The target is a DUF2147 domain-containing protein.

Target sequence: MKSCILLFSAMACVLQFTSDAIAGTTEPLDQRIRAAIALEGIAEPGIGDALCEADSRCEIISDHKLGVNVTVDRRGEGPNGGSRLTVICPEDCSFASGRSTANFRSQREFDLFSGVHNQVEILPVLTPRTAIGKIFLIIE

Starting minibinder, 68 residues: MVVEIYEFEEEEEAPEFVVEVYFKHREIKRNGKNLELEGIKTEERYRYKDGEIKPYFIVRVFRREIPQ

Predicted complex (target, then binder):
Amino acid sequence: MKSCILLFSAMACVLQFTSDAIAGTTEPLDQRIRAAIALEGIAEPGIGDALCEADSRCEIISDHKLGVNVTVDRRGEGPNGGSRLTVICPEDCSFASGRSTANFRSQREFDLFSGVHNQVEILPVLTPRTAIGKIFLIIE
Amino acid sequence: MVVEIYEFEEEEEAPEFVVEVYFKHREIKRNGKNLELEGIKTEERYRYKDGEIKPYFIVRVFRREIPQ
């Protein structure tokens, strides 16, 4: 009888840990994202402020007059975290990789370059890449 | 032309400051003058501190006086 009670107590402790683990599951938090994009030769910056839900794609800056769009995609964030930043400029522009999309986790400042190279080209461009601006982020 | 210079020890502080300037401080009044944001330049520099080479982050804010 006492041994059965101790076994039930041990099982209850295991169930408590299991219940705490299950009950401890929390939903991913929304993030407030503020951004600015500054392009060389354009005096007015693009700015935006959005509440970005977890596992969603969010337009942070959508400025039709400037011809800019800055989007953060939070879908598919892994255990290490990470989001994708996408940029559209009035003329073609890209991140350091030559792509219009950059993966990021803690990075908050992004250089922009003239032109887009979305694919591995057969003949690489030998011209130095022209820096044309920056994107800055605050994620809260 | 007026140049404001800000230094930060942490990498994330500079972009936070830059965004705040663009959002809230594009036009300011200082010493009775109206100043308009002309541009912002950022730079990463290095210095010896505590026996190590460490980065620090400079933000230069360029402003011009606007007529009243």

All structures and outcomes here come from computed predictions, not from measurements.

The first variant is T42M, and it is predicted to bind far more weakly than the starting design, our initial baseline. T42, on the binder's third strand, hydrogen bonds to target E109 and rests against target F136. With methionine there, the binder has no reliable placement on the target. The longer side chain lacks the hydroxyl, so it probably gives up the hydrogen bond and crowds the site as well.

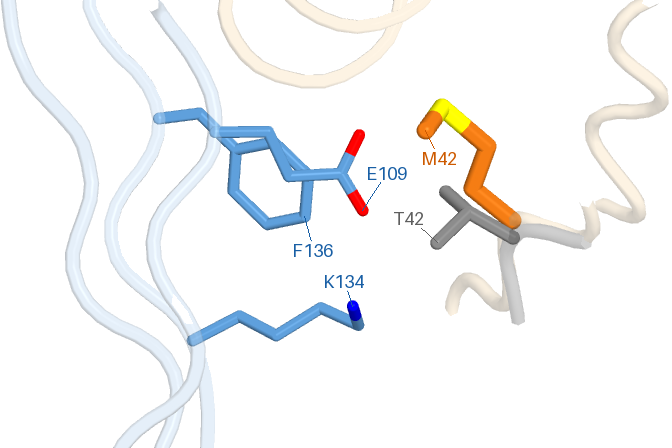
T42M laid onto the baseline pose, with the old side chain in gray, the new one in orange and target E109, K134 and F136 in blue. Each close-up shows one of several predicted models, with close polar atoms joined by dashes; a bond that most other predictions lack is treated as absent in the text.

The binder bearing P15I/T42M underperforms the baseline by a wide margin in the prediction. P15, in the binder's first helix, normally lies against target R108 and F136, but this variant yields no trustworthy complex. Since T42M alone already causes a large drop, the result says little about isoleucine at 15.

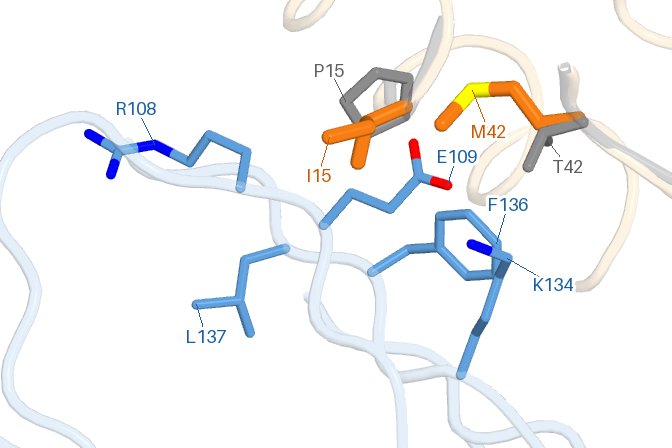
P15I/T42M superimposed on the baseline pose, near target R108, E109 and F136.

Against the baseline, the E16D variant ranks lower for predicted binding. Binder E16 sits in the helix and leans on target I138, presumably through the methylene groups of its side chain. Aspartate keeps the charge but is a carbon shorter and less comfortable in a helix. Either could matter, though the variant's placement is too uncertain to tell.

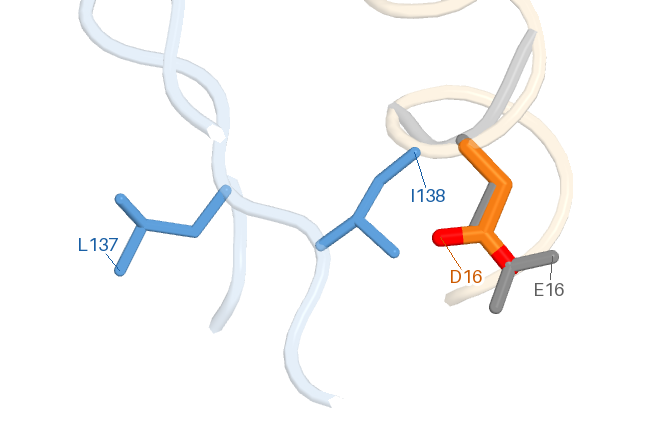
E16D beside target L137 and I138.

Next is P15D, which is expected to bind far more weakly than the baseline. An acid near target R108 might look attractive, but the proline also touches the ring of target F136, a poor neighbour for a carboxylate. No dependable pose emerges, so the loss of nonpolar contact is only a likely explanation.

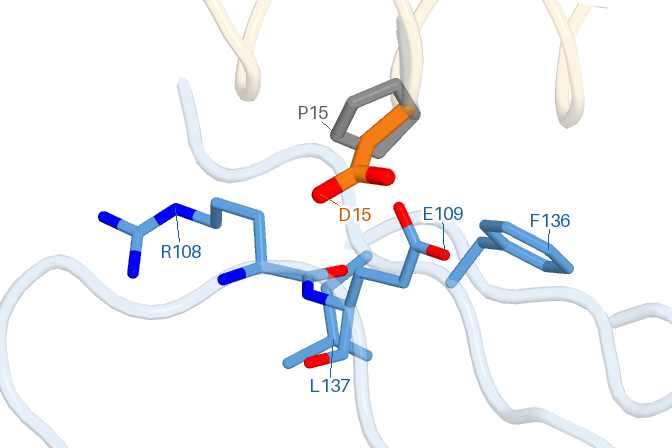
P15D overlaid on the baseline pose, with target R108, E109, F136 and L137.

The binder carrying P15M also falls far short of the baseline in predicted binding. Methionine is nonpolar, yet it too leaves the binder without a clear docking position. Hydrophobicity alone is apparently insufficient beside target R108 and F136. Proline's compact ring, or the way it restrains the backbone, may be what counts.

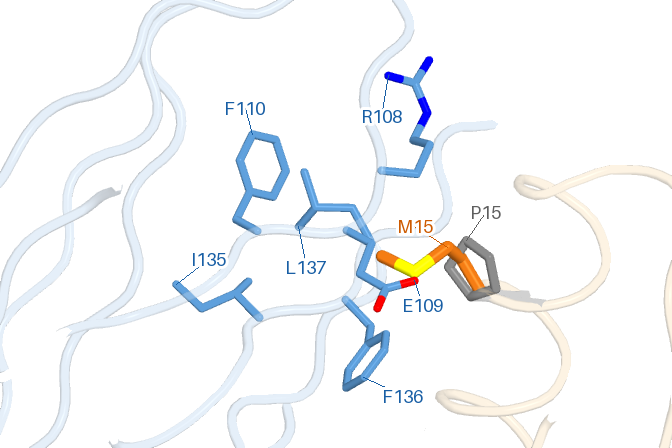
P15M laid onto the baseline pose, among target residues including R108, F110 and F136.

Compared with the baseline, E36K ranks higher for predicted binding. Neither glutamate nor lysine at this position on the binder's third strand keeps a steady contact with the target. The gains appear elsewhere: binder Y22 now meets target F136, and binder R26 meets target P45. Reversing the charge may help the binder settle near acidic target residues, but the contacts show no direct cause. E36K is carried forward.

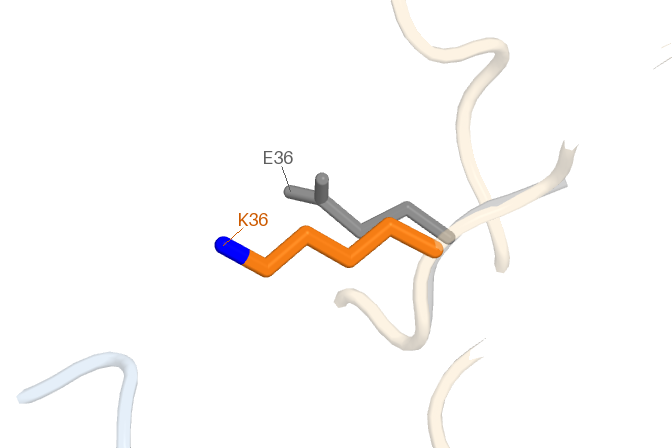
E36K, with no target residue near enough to be drawn.

With E16D/Y22F added, the binder is predicted to bind far more weakly than the new baseline. In that baseline, helix residue Y22 covers target A36, P45 and F136, while E16 touches target I138. The variant cannot be placed with confidence. E16D was already unfavorable in the starting design, and removing the tyrosine hydroxyl may add to the cost, but Y22F is not isolated here.

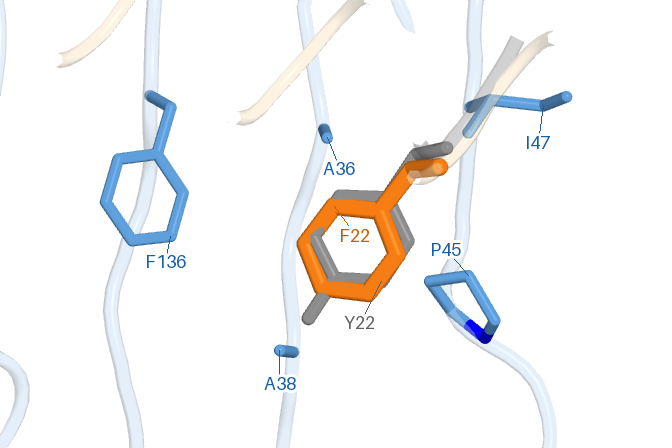
The Y22F substitution of E16D/Y22F, with target A36, A38, P45, I47 and F136.

The Y22E/R26H binder does much worse than the baseline in the prediction. Y22E puts a charge where an aromatic ring covered a nonpolar patch. R26H shortens a binder loop residue that forms a salt bridge with target E44 and lies against target P45. There is no reliable complex to inspect, and although losing the ring is a plausible cause, the two effects cannot be separated.

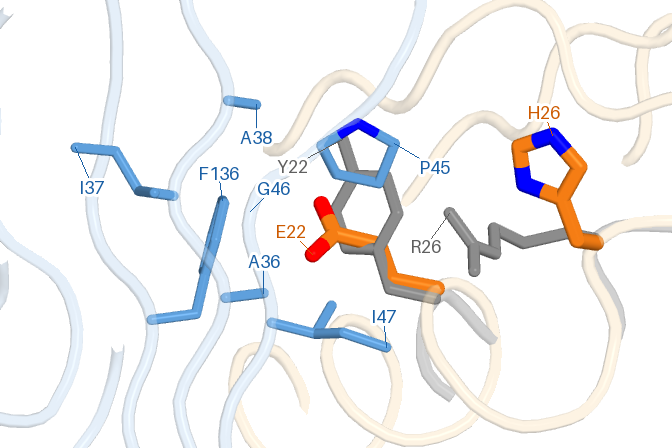
Y22E/R26H superimposed on the baseline pose, near target A36, P45, I47 and F136.

Set against the baseline, E16L ranks far lower for predicted binding. Leucine would seem a natural partner for target I138, which binder E16 touches, yet the variant finds no convincing pose. As aspartate also loses ground, the position may need glutamate's combination of reach and a charged tip. The I138 contact alone doesn't explain it.

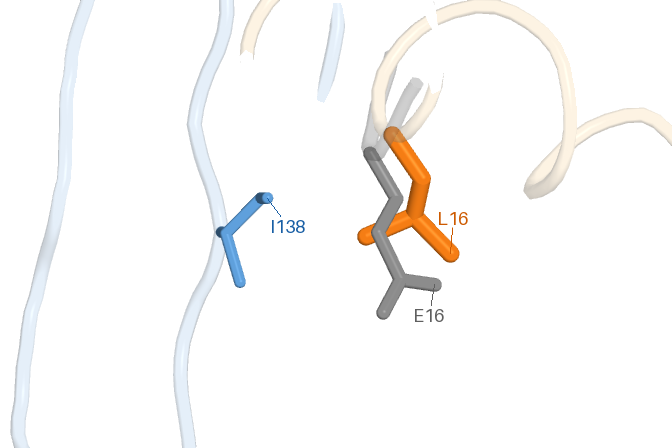
E16L next to target I138.

E20Q gives a binder expected to bind more weakly than the baseline. E20 reaches from the binder helix to form a salt bridge with target R34, whereas glutamine only grazes target R34 and I138. The two side chains are nearly the same size, which points to the negative charge as the useful feature.

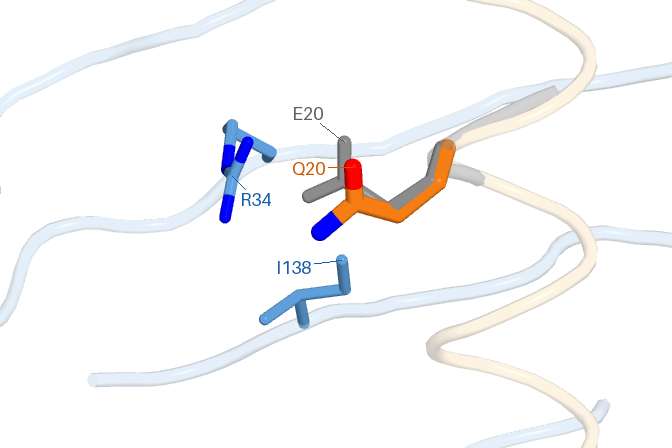
E20Q with target R34 and I138.

The binder with V19M underperforms the baseline in modelled binding. V19 sits in the helix against target strand residues F136, L137 and I138. Methionine keeps F136 and I138, lets go of L137 and extends to target R34, A35 and A36. Meanwhile binder P15 loses target R108, binder F23 loses target D49, and the salt bridge from binder E20 to target R34 breaks. The larger side chain probably shifts the helix, gaining local contact at its neighbours' expense.

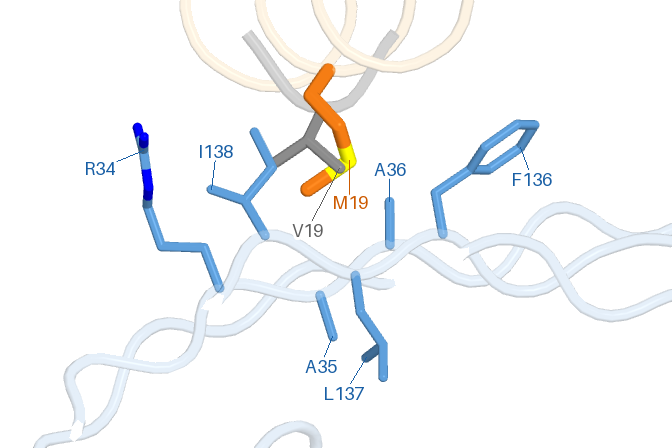
V19M among target R34, A35, A36, F136, L137 and I138.

Relative to the baseline, R26M ranks far higher for predicted binding. The arginine in this binder loop pairs with target E44 and touches target P45. Methionine gives up the salt bridge and lies against both residues. An exposed ion pair often earns little once the cost of shedding water is paid, so a flexible nonpolar chain may suit the proline ring and the glutamate's carbon stem better. The baseline is now E36K/R26M.

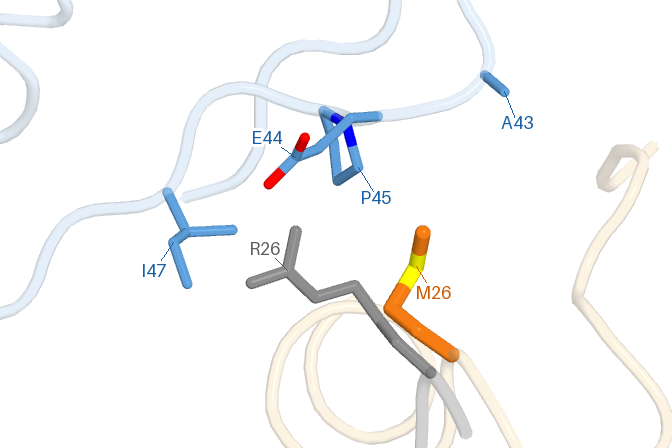
R26M beside target A43, E44, P45 and I47.

Y22G is predicted to bind far more weakly than this baseline. Binder Y22 now spans target A36, A38, P45 and F136, where the small alanines presumably leave room for a broad ring. Glycine removes the whole side chain and tends to loosen a helix, and either effect could explain why no well-defined complex remains.

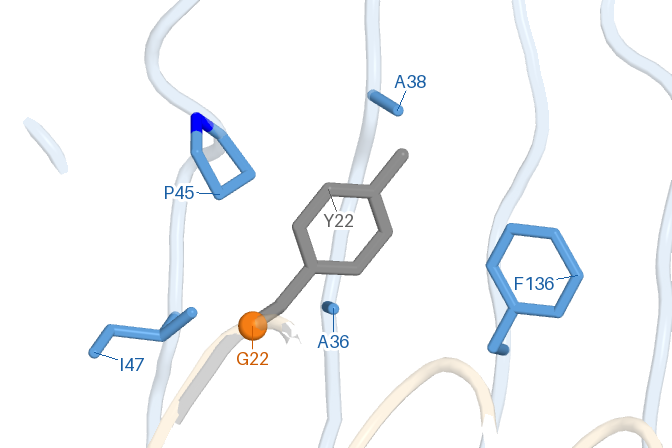
Y22G overlaid on the baseline pose, with target A36, A38, P45, I47 and F136.

The binder bearing L37V outperforms the baseline in the prediction. L37, on the binder's third strand, has no persistent target contact, and valine only brushes target A43. However, neighbouring binder K36 gains a salt bridge with target E44. Valine's branched side chain favors strand geometry, so it may help by positioning that lysine. L37V joins the baseline.

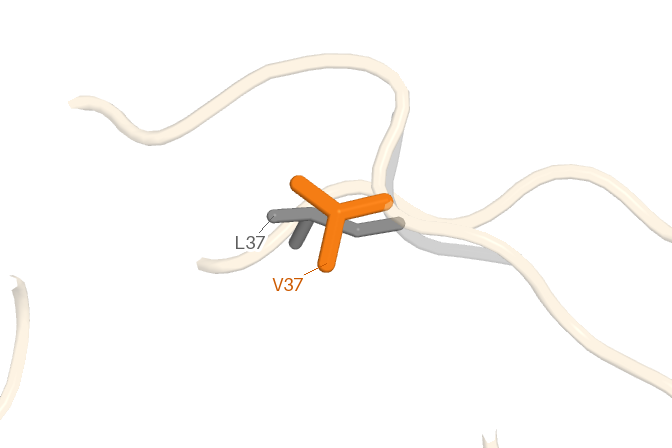
L37V, with no target residue within drawing distance.

Benchmarked against the baseline, F23T ranks far lower for predicted binding. F23 projects from the binder helix onto target R34, I47, G48 and D49, and threonine reaches only I47. Binder V19 also loses target L137, and binder Y22 loses target A36, suggesting that the ring helps seat the whole helix. Binder K24 no longer sits close to the like-charged target R34, but any relief is evidently too small to compensate.

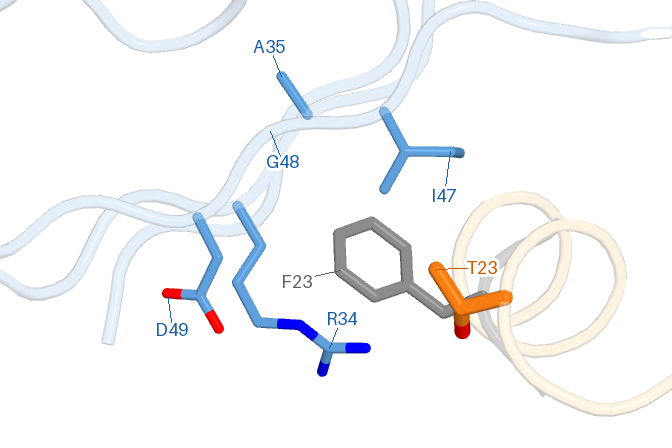
F23T with target R34, A35, I47, G48 and D49.

With K36H, the binder is expected to bind more weakly than the baseline. Histidine still reaches target E44, but through a hydrogen bond in place of lysine's salt bridge. Histidine is mostly uncharged at neutral pH, and lysine also beats the original glutamate, so a positive charge seems the best of the options tried here.

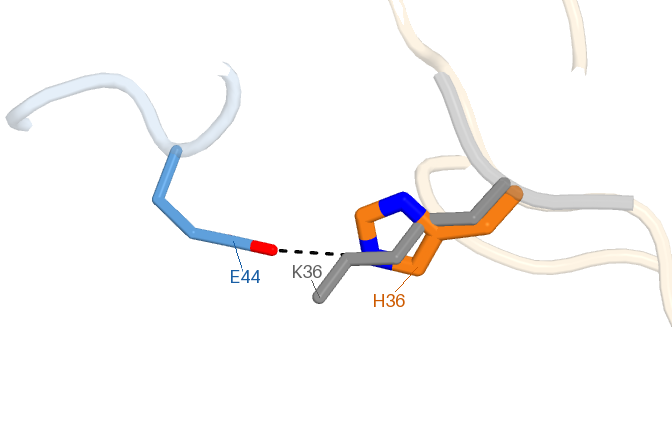
K36H next to target E44.

The E20V/V37F binder trails the baseline by a large margin in predicted binding. Valine at 20 loses the salt bridge to target R34 and hardly reaches target I138, while phenylalanine at 37 settles against target A43. The salt bridges from binder K36 to target E44 and from binder K41 to target E40 also vanish, as does the close approach of binder K24 to target R34. The lost ion pairs probably outweigh the new packing, though neither substitution can be blamed alone.

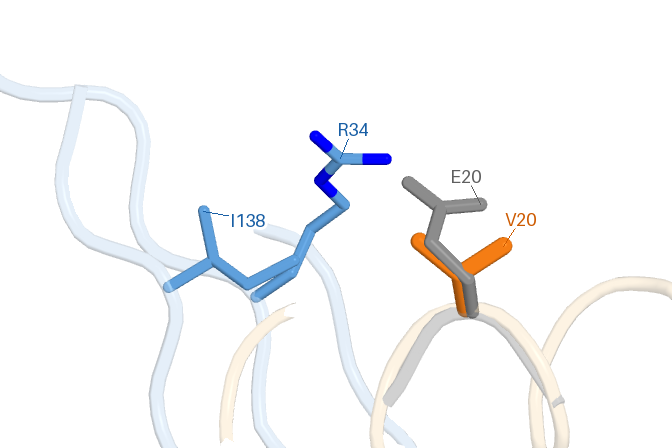
The E20V substitution of E20V/V37F, with target R34 and I138.

Against the baseline, E12H/K24N ranks higher for predicted binding. Both positions lie in the binder helix. E12 has no stable target contact, and histidine there lightly touches target R108. K24 holds a positive charge close to target R34, while the neutral asparagine just skims it. Binder P15 also picks up target E109. Relief of repulsion is a reasonable explanation, but the credit belongs to the pair, and both are carried forward.

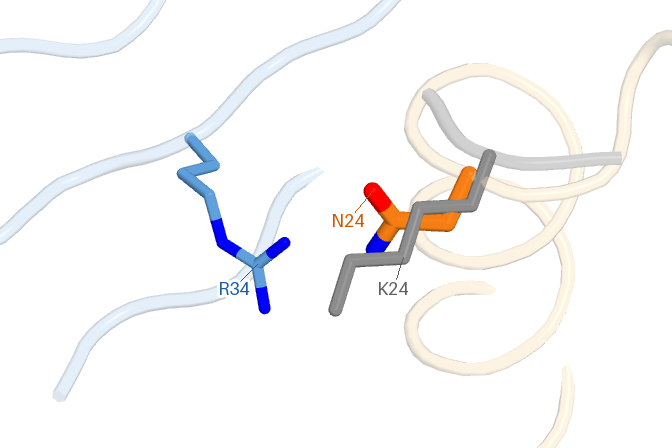
The K24N substitution of E12H/K24N, beside target R34.

F23R is predicted to bind far more weakly than the updated baseline. It removes the ring that rests on target R34, I47, G48 and D49, and the binder's position becomes uncertain. Arginine could in principle pair with D49, but it also brings a positive charge toward R34. Together with F23T, this suggests that the site prefers a large, flat, nonpolar side chain.

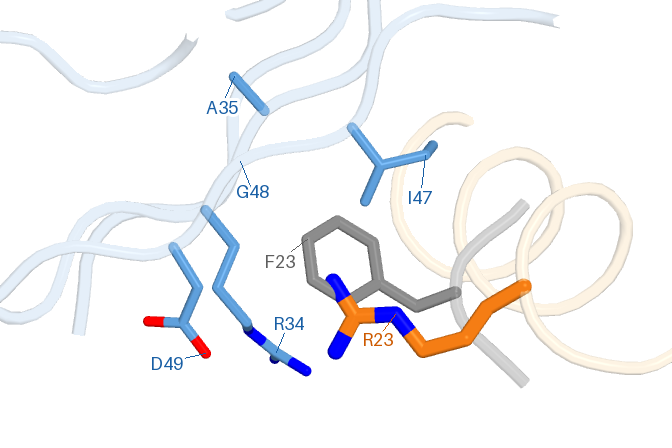
F23R among target R34, A35, I47, G48 and D49.

The best design overall is E12H/K24N/R26M/E36K/L37V. It ranks far above the start for predicted binding, and its interface is modelled with confidence.

Final sequence: MVVEIYEFEEEHEAPEFVVEVYFNHMEIKRNGKNLKVEGIKTEERYRYKDGEIKPYFIVRVFRREIPQ

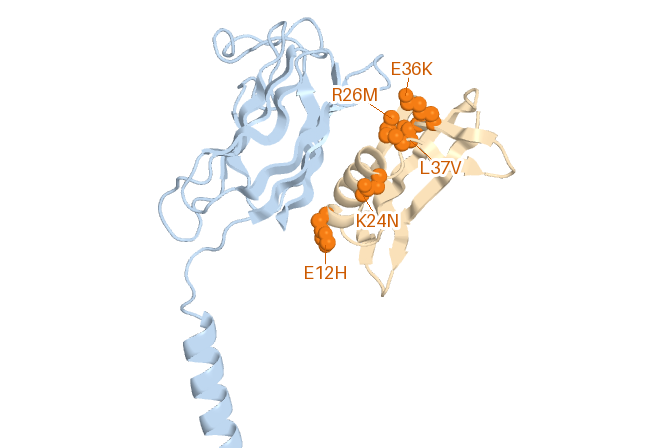
The final complex, with the target in pale blue, the binder in pale orange and the side chains that differ from the start as orange spheres.

For this target, the predictions favor a binder helix that fits closely over the exposed strands. Binder P15, V18, V19 and Y22 gather around target F136, with Y22 also covering target A36, A38 and P45, while binder F23 lies across target R34 and I47 to D49. Keep proline at 15, a compact valine at 19 and the aromatic rings at 22 and 23. Glutamate is preferred at 16, against target I138, and at 20, where it pairs with target R34. Outside the helix, the favored binder residues are threonine at 42 to hydrogen bond with target E109, methionine at 26 against target P45, and lysine at 36 to pair with target E44, apparently helped by valine at 37.

The predictions disfavor longer side chains at binder positions 15, 19 and 42, stripping the ring from 22 or 23, and neutralizing E20. A positive charge at 24, next to target R34, is probably also best avoided, although that evidence comes from a paired substitution. Extra hydrophobicity needs judging site by site: methionine improves predicted binding greatly in the loop at 26, but lowers it at each position tried around target F136.